How can one small protein cover a surface where greasy side chains lie among charges of both signs? That is the problem posed by a largely helical site on the HTH cro/C1-type domain-containing protein from Roseobacteraceae. Burying nonpolar surface generally favors association, while taking water away from a charge is costly unless a partner replaces it. The binder here is a 112-residue nanobody. All structures and outcomes below come from computation, not from experiment.

The target sequence is: MDLLTKEKLARRHDDSVEACAIRLRAARLMTGLSQADAAAEAGASNTALNNAERARNYPQTKVMRWLYRAHRVDFNFLLAGEFSQLPADVQSAIFAILSDMNETPATDQKSN

The starting nanobody is: EVQLVESGGGLVQAGGSLRLSCVASGITLRDRLNAWYRQPPGNERDWVATIKREERIYADSVKGRFTVSRDNAKNTLYLQMNSLEPEDTATYYCWDVGLEIWGQGTLVTVSS

Predicted starting complex, target first:
């Protein structure tokens, strides 16, 4: 994946609540945890995490600290979209998820 | 009703090989973002490998030793593990990123 594509997917330098929500969701999906389980590990409420992933609030510091300490995703990625400092394997996993999120959502085709 | 079922784990000596399988029911895996994770005893779950379409991405710790693949006709993910080391000892899980669902896990034990 080239640099310009990464900058676009991470929304580099975009500190809006919308951009932070996208990066937060990708980071949580990388952990393999549900919103409920991730919130529990971070010591946050499920509602607070859900609101942050829906761009209603910025991520709480306790959630960001948990992602940093347990999953090697730092504050500069979450808040500003910087990514060159991420460990190479974390970076690859997150950008695969960000790329997938930017495509057509898989769940919208199975409705009643 | 969507299920992922892992199998193929067991006891193997260092330097050996195993192939893990993950059979899906209730969804079609073609073109989905799927991943393998592992949880070493007493540790947190770690990302191992991700597959989507033609793209295959690996954690640095397994790169060159593990290969992820998918057989769309059998609706099955595979993880080929070669040159196994004692630190590869873990319960291995497959995961569908979009649905956020896990399999039950299959235990791999690598003896020195």
């Amino acid at each position: 994946m080239d640099l310009l594509t990464k900058e676009k997917l991470a929304r580099r330098h975009d500190d809006s609540v919308e951009a932070c929500a996208i990066r937060l969701r990708a980071a949580r999906l990388m952990t393999g945890l549900s919103q409920a389980d991730a919130a529990a590990e971070a010591g946050a409420s499920n509602t607070a995490l859900n609101n942050a992933e829906r761009a209603r609030n910025y991520p709480q510091t306790k959630v960001m600290r948990w992602l940093y300490r347990a999953h090697r995703v730092d504050f500069n990625f979450l808040l500003a979209g910087e990514f060159s400092q991420l460990p190479a394997d974390v970076q690859s996993a997150i950008f695969a998820i960000l790329s997938d999120m930017n495509e057509t959502p898989a769940t919208d085709q199975k409705s009643n | 009703e969507v299920q992922l079922v892992e199998s193929g784990g067991g006891l193997v000596q260092a330097g050996g090989s195993l192939r893990l399988s993950c059979v899906a029911s209730g969804i079609t895996l073609r073109d989905r973002l799927n991943a393998w994770y592992r949880q070493p005893p007493g540790n947190e779950r770690d990302w191992v490998a991700t597959i989507k379409r033609e793209e295959r991405i690996y954690a640095d710790s397994v790169k060159g030793r593990f290969t992820v693949s998918r057989d769309n006709a059998k609706n099955t993910l595979y993880l080929q593990m070669n040159s196994l080391e004692p630190e590869d000892t873990a319960t291995y899980y497959c995961w569908d990123v979009g649905l956020e669902i896990w399999g039950q896990g299959t235990l791999v034990t690598v003896s020195s």

Residues are numbered sequentially along each chain, not by an antibody scheme. At the start, the binder's L33 in CDR1 rests on the target's A96, I97 and D100. In CDR2, K52 and R53 pair with target acids, and in CDR3, W95, V97 and E100 gather around the target's L29. Framework residues, including Y37 and W47, also touch the target. Each round is judged against the current lead, which at first is this starting design.

What is the predicted consequence of R32Y for binding? Decline. The binder's R32, in CDR1, has no lasting contact with the target, yet with tyrosine there the complex can no longer be placed with confidence. The change trades a flexible, positive side chain for a neutral ring, but the contacts do not explain why that matters.

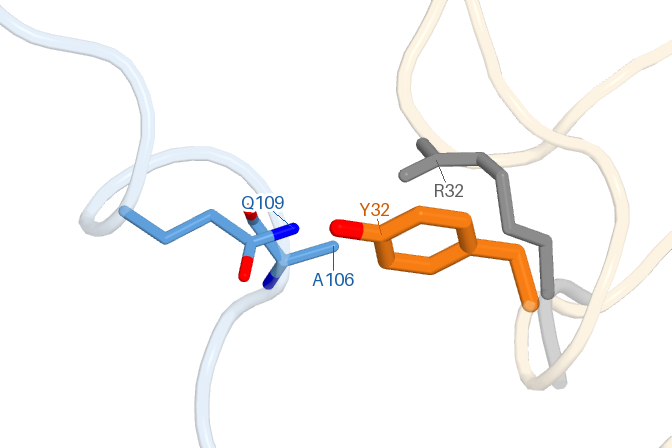
R32Y is overlaid on the earlier design's pose, with the old side chain in gray, the new one in orange and the target's A106 and Q109 in blue. These views use one predicted model apiece and draw its polar contacts as dashes; only those that persist from model to model count as bonds in the text.

Is L33I in the binder predicted to strengthen or weaken binding? It is predicted to weaken it. Leucine at this CDR1 position lies against the target's A96, I97 and D100, whereas the isoleucine variant has no reliable pose. The two residues are equal in size and similarly greasy, so shape is the likely issue: isoleucine branches nearer the backbone and may fit the helix less well.

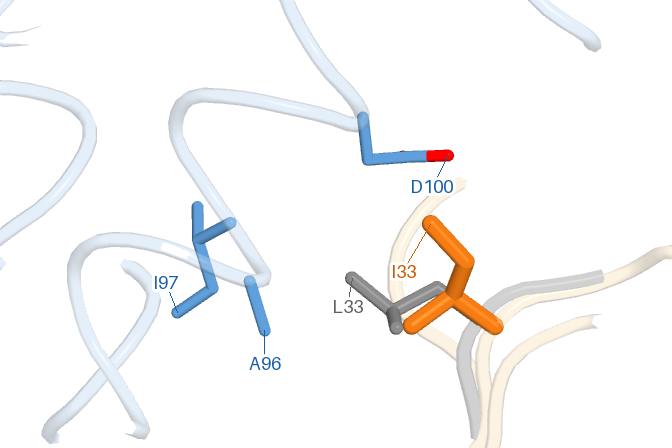
L33I is laid onto the earlier pose beside the target's A96, I97 and D100.

If we introduce R32W, should we expect the binder to improve? No, expect a decline. Tryptophan offers a broad surface for burial where arginine has no steady partner, but the modelled complex becomes uncertain. Both aromatic replacements have now lost ground. Perhaps arginine helps indirectly, through its charge or the shape of CDR1, though no contact shows this.

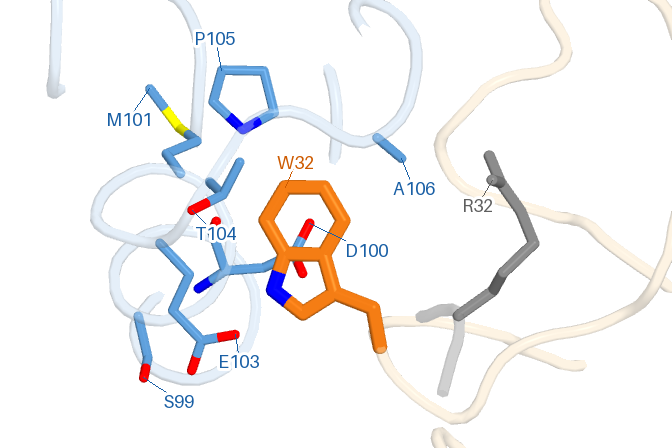
R32W is superimposed on the earlier pose, near target residues including D100, M101, E103 and T104.

Which better describes the V97D variant, a stronger predicted binder than the current lead or a weaker one? A weaker one, by prediction. The binder's V97, in CDR3, makes a nonpolar contact with the target's L29, and with aspartate no dependable arrangement emerges. A carboxylate held against leucine would lose water without gaining a partner, which plausibly accounts for the result.

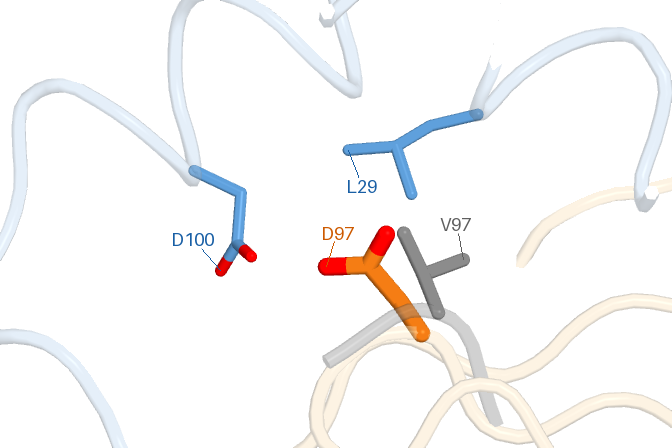
V97D is shown on the earlier pose with the target's L29 and D100.

What would you expect if R32N and E100L were applied together? Expect weaker binding. The binder's R32 has no regular contact to lose, but its E100, in CDR3, forms salt bridges with the target's R25 and R28 and leans on L29. Leucine could in principle keep the nonpolar contact, but it cannot pair with arginine, and the variant has no trustworthy pose. The lost bridges are a reasonable suspect, although this round cannot separate the two changes.

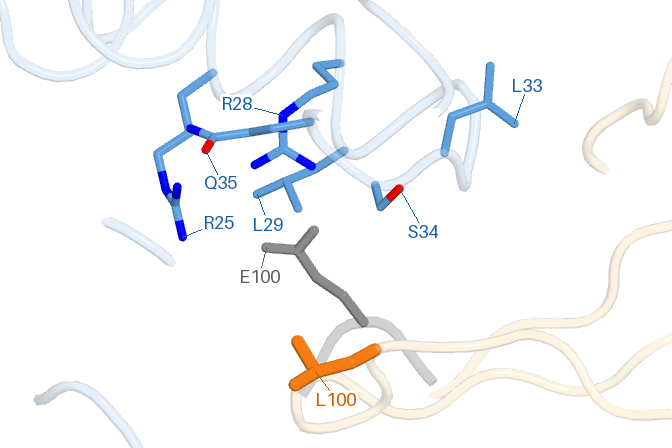
E100L is placed on the earlier pose among target residues including R25, R28 and L29.

Is it fair to say that G98L is predicted to outperform the current lead? No, it is predicted to underperform. The binder's G98, in CDR3, makes no consistent contact, and the leucine variant cannot be positioned reliably, so contacts offer no explanation. Glycine allows backbone bends that other residues resist, and the loop may need one here. The starting design remains the current lead.

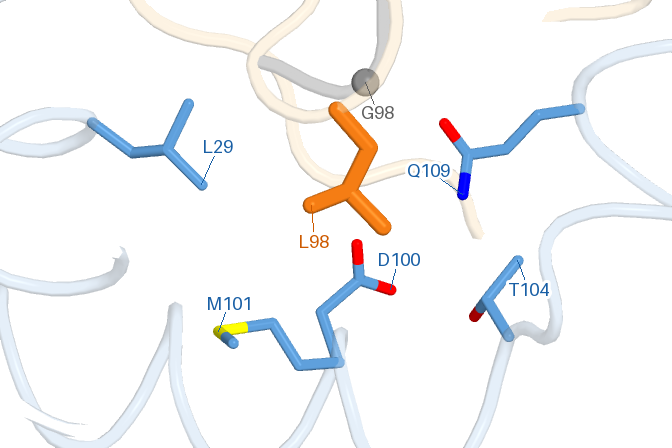
G98L appears with the target's L29, D100, M101, T104 and Q109.

What verdict describes the predicted effect of V97Y on binding? Improvement. Valine at this CDR3 position reaches only the target's L29. Tyrosine keeps that contact and also reaches the target's I97. Its ring appears to span two nonpolar side chains that lie far apart in sequence, offering them a surface that the short, charged aspartate could not. V97Y is carried forward.

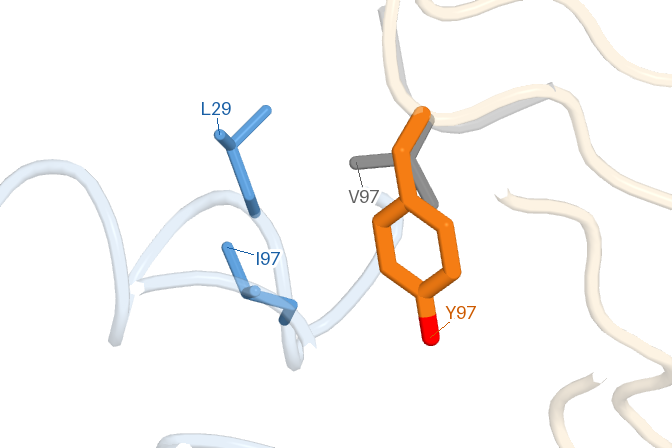
V97Y is drawn with the target's L29 and I97.

Should E100N strengthen or weaken binding to the target? It is predicted to weaken it greatly. The binder's glutamate pairs with the target's R25 and R28 and touches L29, while the asparagine variant has no clear placement. Asparagine is still polar, but it is shorter and neutral. With position 100 now changed alone, the inference is firmer that these arginines need a negative charge with enough reach.

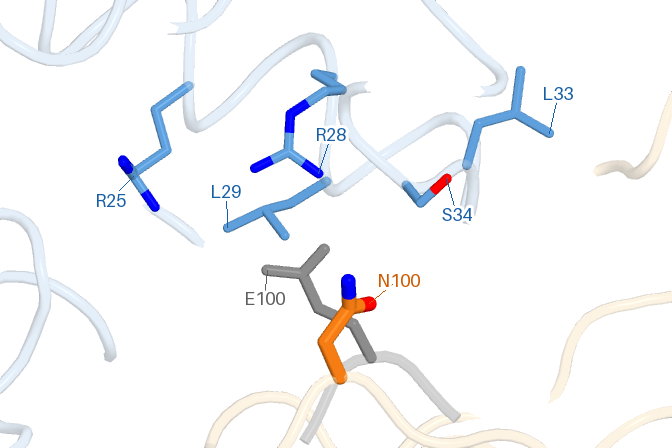
E100N is shown with the target's R25, R28, L29, L33 and S34.

If we make the change W95S, is a better binder to be expected? Yes, a large improvement is expected. In the current lead, the binder's W95, in CDR3, touches only the target's G32, and serine has no steady contact at all. The gains come in the binder's framework. Y37 adds a hydrogen bond to the backbone of the target's L29, while R45 hydrogen-bonds to the backbone of the target's G32 and rests against the target's L33.

The bulky tryptophan may have been keeping those framework residues from their partners, which suggests that a residue can touch the target and still be in the way. W95S joins V97Y in the current lead.

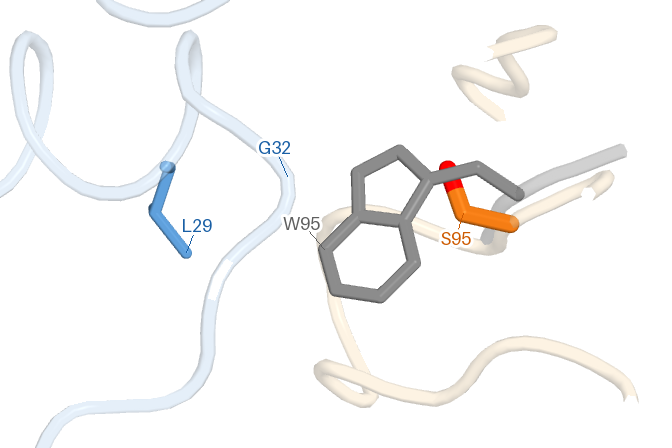
W95S is pictured with the target's L29 and G32.

Is the Y58K variant modelled as a stronger binder than the current lead, or a weaker one? It is modelled as a much weaker one. The binder's Y58, in CDR2, only grazes the target's D89. Lysine does the same, forming no salt bridge despite its complementary charge. Such faint contacts do not explain so large a loss, though the ring might support the nanobody's own structure.

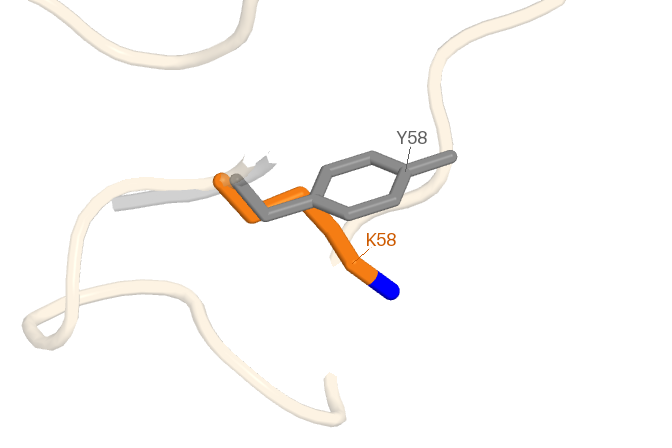
Y58K is shown with no target residue near enough to be drawn.

What should we expect from L33M in the binder? Weaker binding is the prediction. Methionine meets the same target residues as leucine, namely A96, I97 and D100, so the partners alone do not account for the difference. Its unbranched, more flexible chain may fill the space less snugly or cost more to hold still.

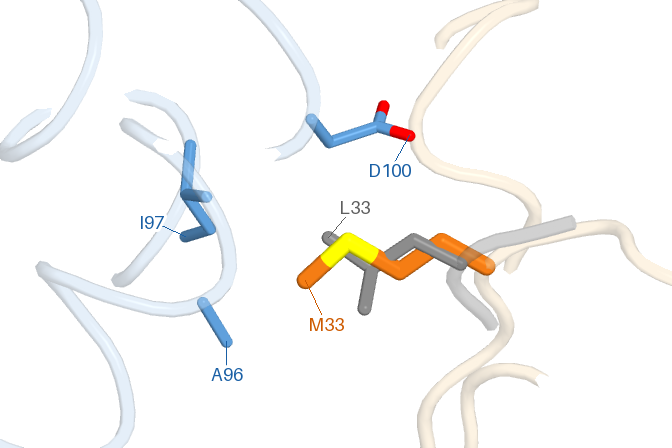
L33M is seen beside the target's A96, I97 and D100.

Can we say that L33F in the binder outperforms the current lead? No, its predicted binding falls far short. Leucine's fit against the target's A96, I97 and D100 gives way to an unresolved pose, perhaps because the rigid ring is too large. Isoleucine, methionine and phenylalanine have each done worse, suggesting that this patch selects for shape as well as nonpolar character.

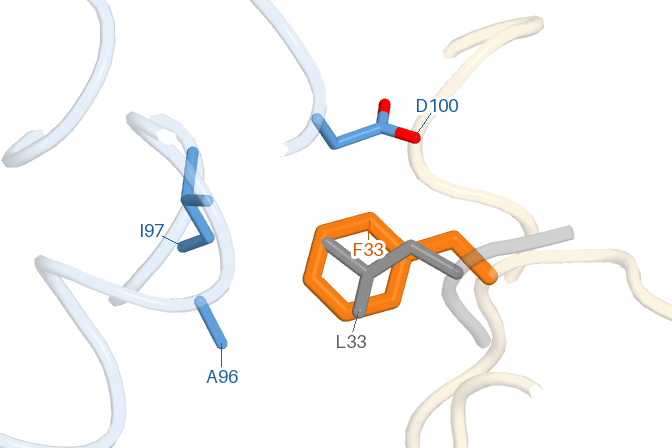
L33F is displayed with the target's A96, I97 and D100.

What is predicted for binding when the binder takes L33K and Y97L together? Decline, and a steep one. In the current lead, the binder's L33 lies on the target's A96, I97 and D100, and its Y97 on the target's L29 and I97. Neither replacement can be located with confidence. Lysine puts a charge at a position already sensitive to milder changes, which makes it a suspect, but the loss cannot be assigned to either change alone.

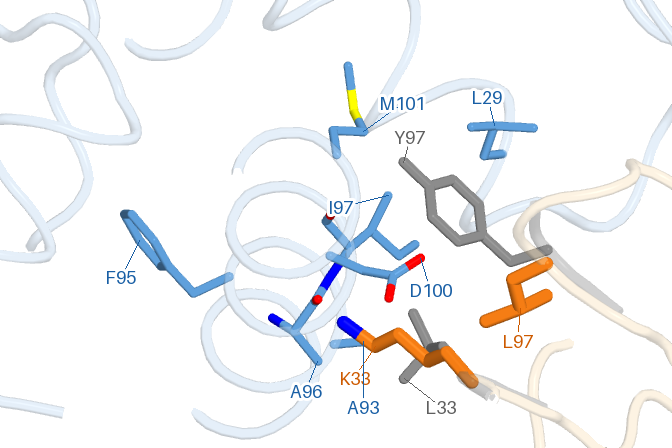
L33K and Y97L are overlaid on the earlier pose, with target residues including L29, A96, I97 and D100.

Does the prediction for Y97K point to stronger or weaker binding? It points to much weaker binding. Tyrosine lies across the target's L29 and I97, and the lysine variant finds no convincing pose. Lysine has length, but it ends in a charge. Since aspartate also did poorly here, these nonpolar neighbors seem to disfavor a charge of either sign.

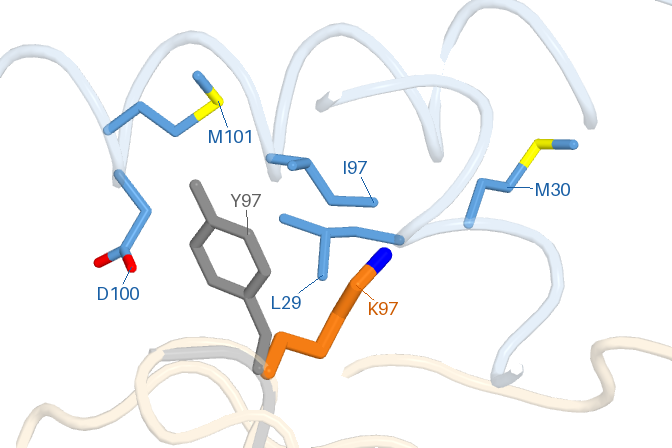
Y97K appears among the target's L29, M30, I97, D100 and M101.

If we introduce T50M and Y97L together, should the binder improve? Yes, improvement is expected. The binder's T50, in CDR2, has no stable contact, whereas the longer methionine reaches the target's A93 and I97. Leucine at binder position 97 keeps the contact with the target's I97 but gives up L29.

The framework contacts shift as well. The binder's E44 gains hydrogen bonds to the target's W66 and H71, and its W47 now meets the target's M30. The binder's R45 and W102 lose touch with the target's L33, and W102 also leaves the target's S34. Fuller coverage of the nonpolar helix face is a plausible reason for the gain, but neither change is tested alone, so the credit belongs to the pair. Both are carried forward.

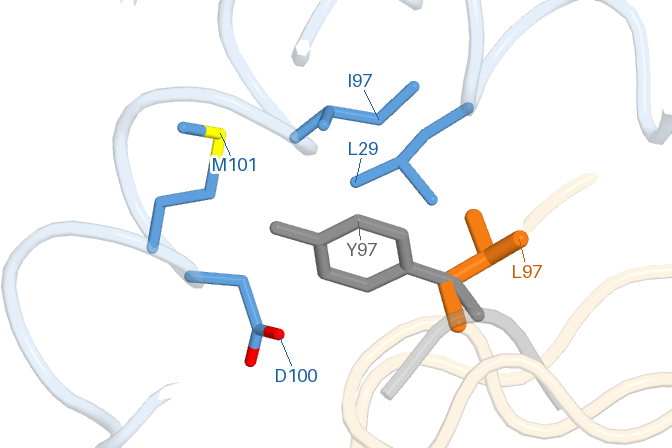
Y97L is drawn with the target's L29, I97, D100 and M101.

Which describes K52R better, a stronger binder than the current lead or a weaker one? Neither, as its predicted binding is about the same. The binder's K52, in CDR2, forms salt bridges with the target's D100 and E103. Arginine keeps the bridge to E103 and lies against S99 and D100, so added packing may offset the lost ion pair. The change is not kept.

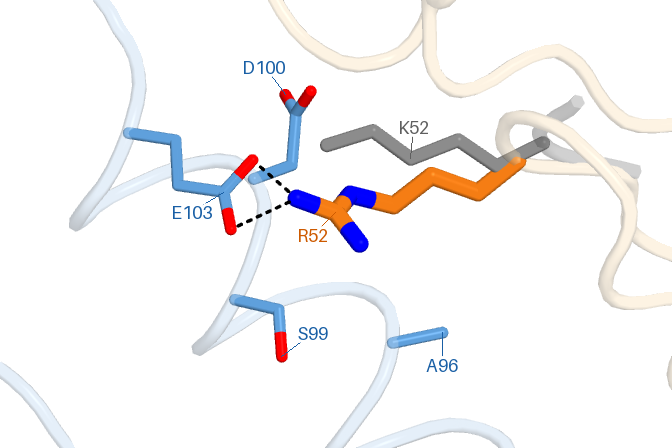
K52R is shown with the target's A96, S99, D100 and E103.

The best design overall carries T50M, W95S and V97L relative to the start. It is predicted to bind far better than the starting nanobody, and its interface is modelled with confidence.

Its sequence is: EVQLVESGGGLVQAGGSLRLSCVASGITLRDRLNAWYRQPPGNERDWVAMIKREERIYADSVKGRFTVSRDNAKNTLYLQMNSLEPEDTATYYCSDLGLEIWGQGTLVTVSS

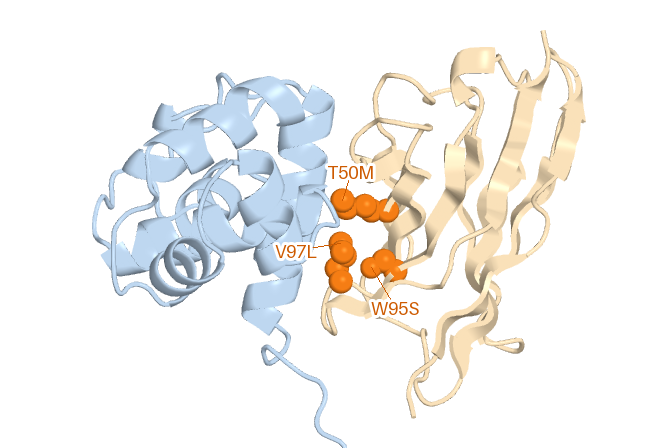
The whole final complex is shown with the target in pale blue, the binder in pale orange and the side chains that differ from the start as orange spheres.

What, then, does this target want from a binder? The predictions favor well-fitted nonpolar side chains over the target's A93, A96 and I97. That means leucine at binder position 33 and an uncharged, largely hydrophobic residue at 97, either tyrosine or, better, leucine together with methionine at 50. They also favor complementary charges around that patch: glutamate at binder position 100 for the target's R25 and R28, and lysine or arginine at 52, alongside R53, facing the target's D100 and E103.

A small residue, serine, is preferred to tryptophan at binder position 95, apparently letting the framework's Y37 and R45 reach the target's backbone. The binder's E44 and W47 extend that framework contact, though none of these four is varied directly. The predictions argue against a charge at binder position 97, a neutral residue at 100 and any of the tested substitutes for leucine at 33. They also favor keeping the binder's R32, Y58 and G98, whose tested replacements lower predicted binding even though these residues make little or no contact with the target.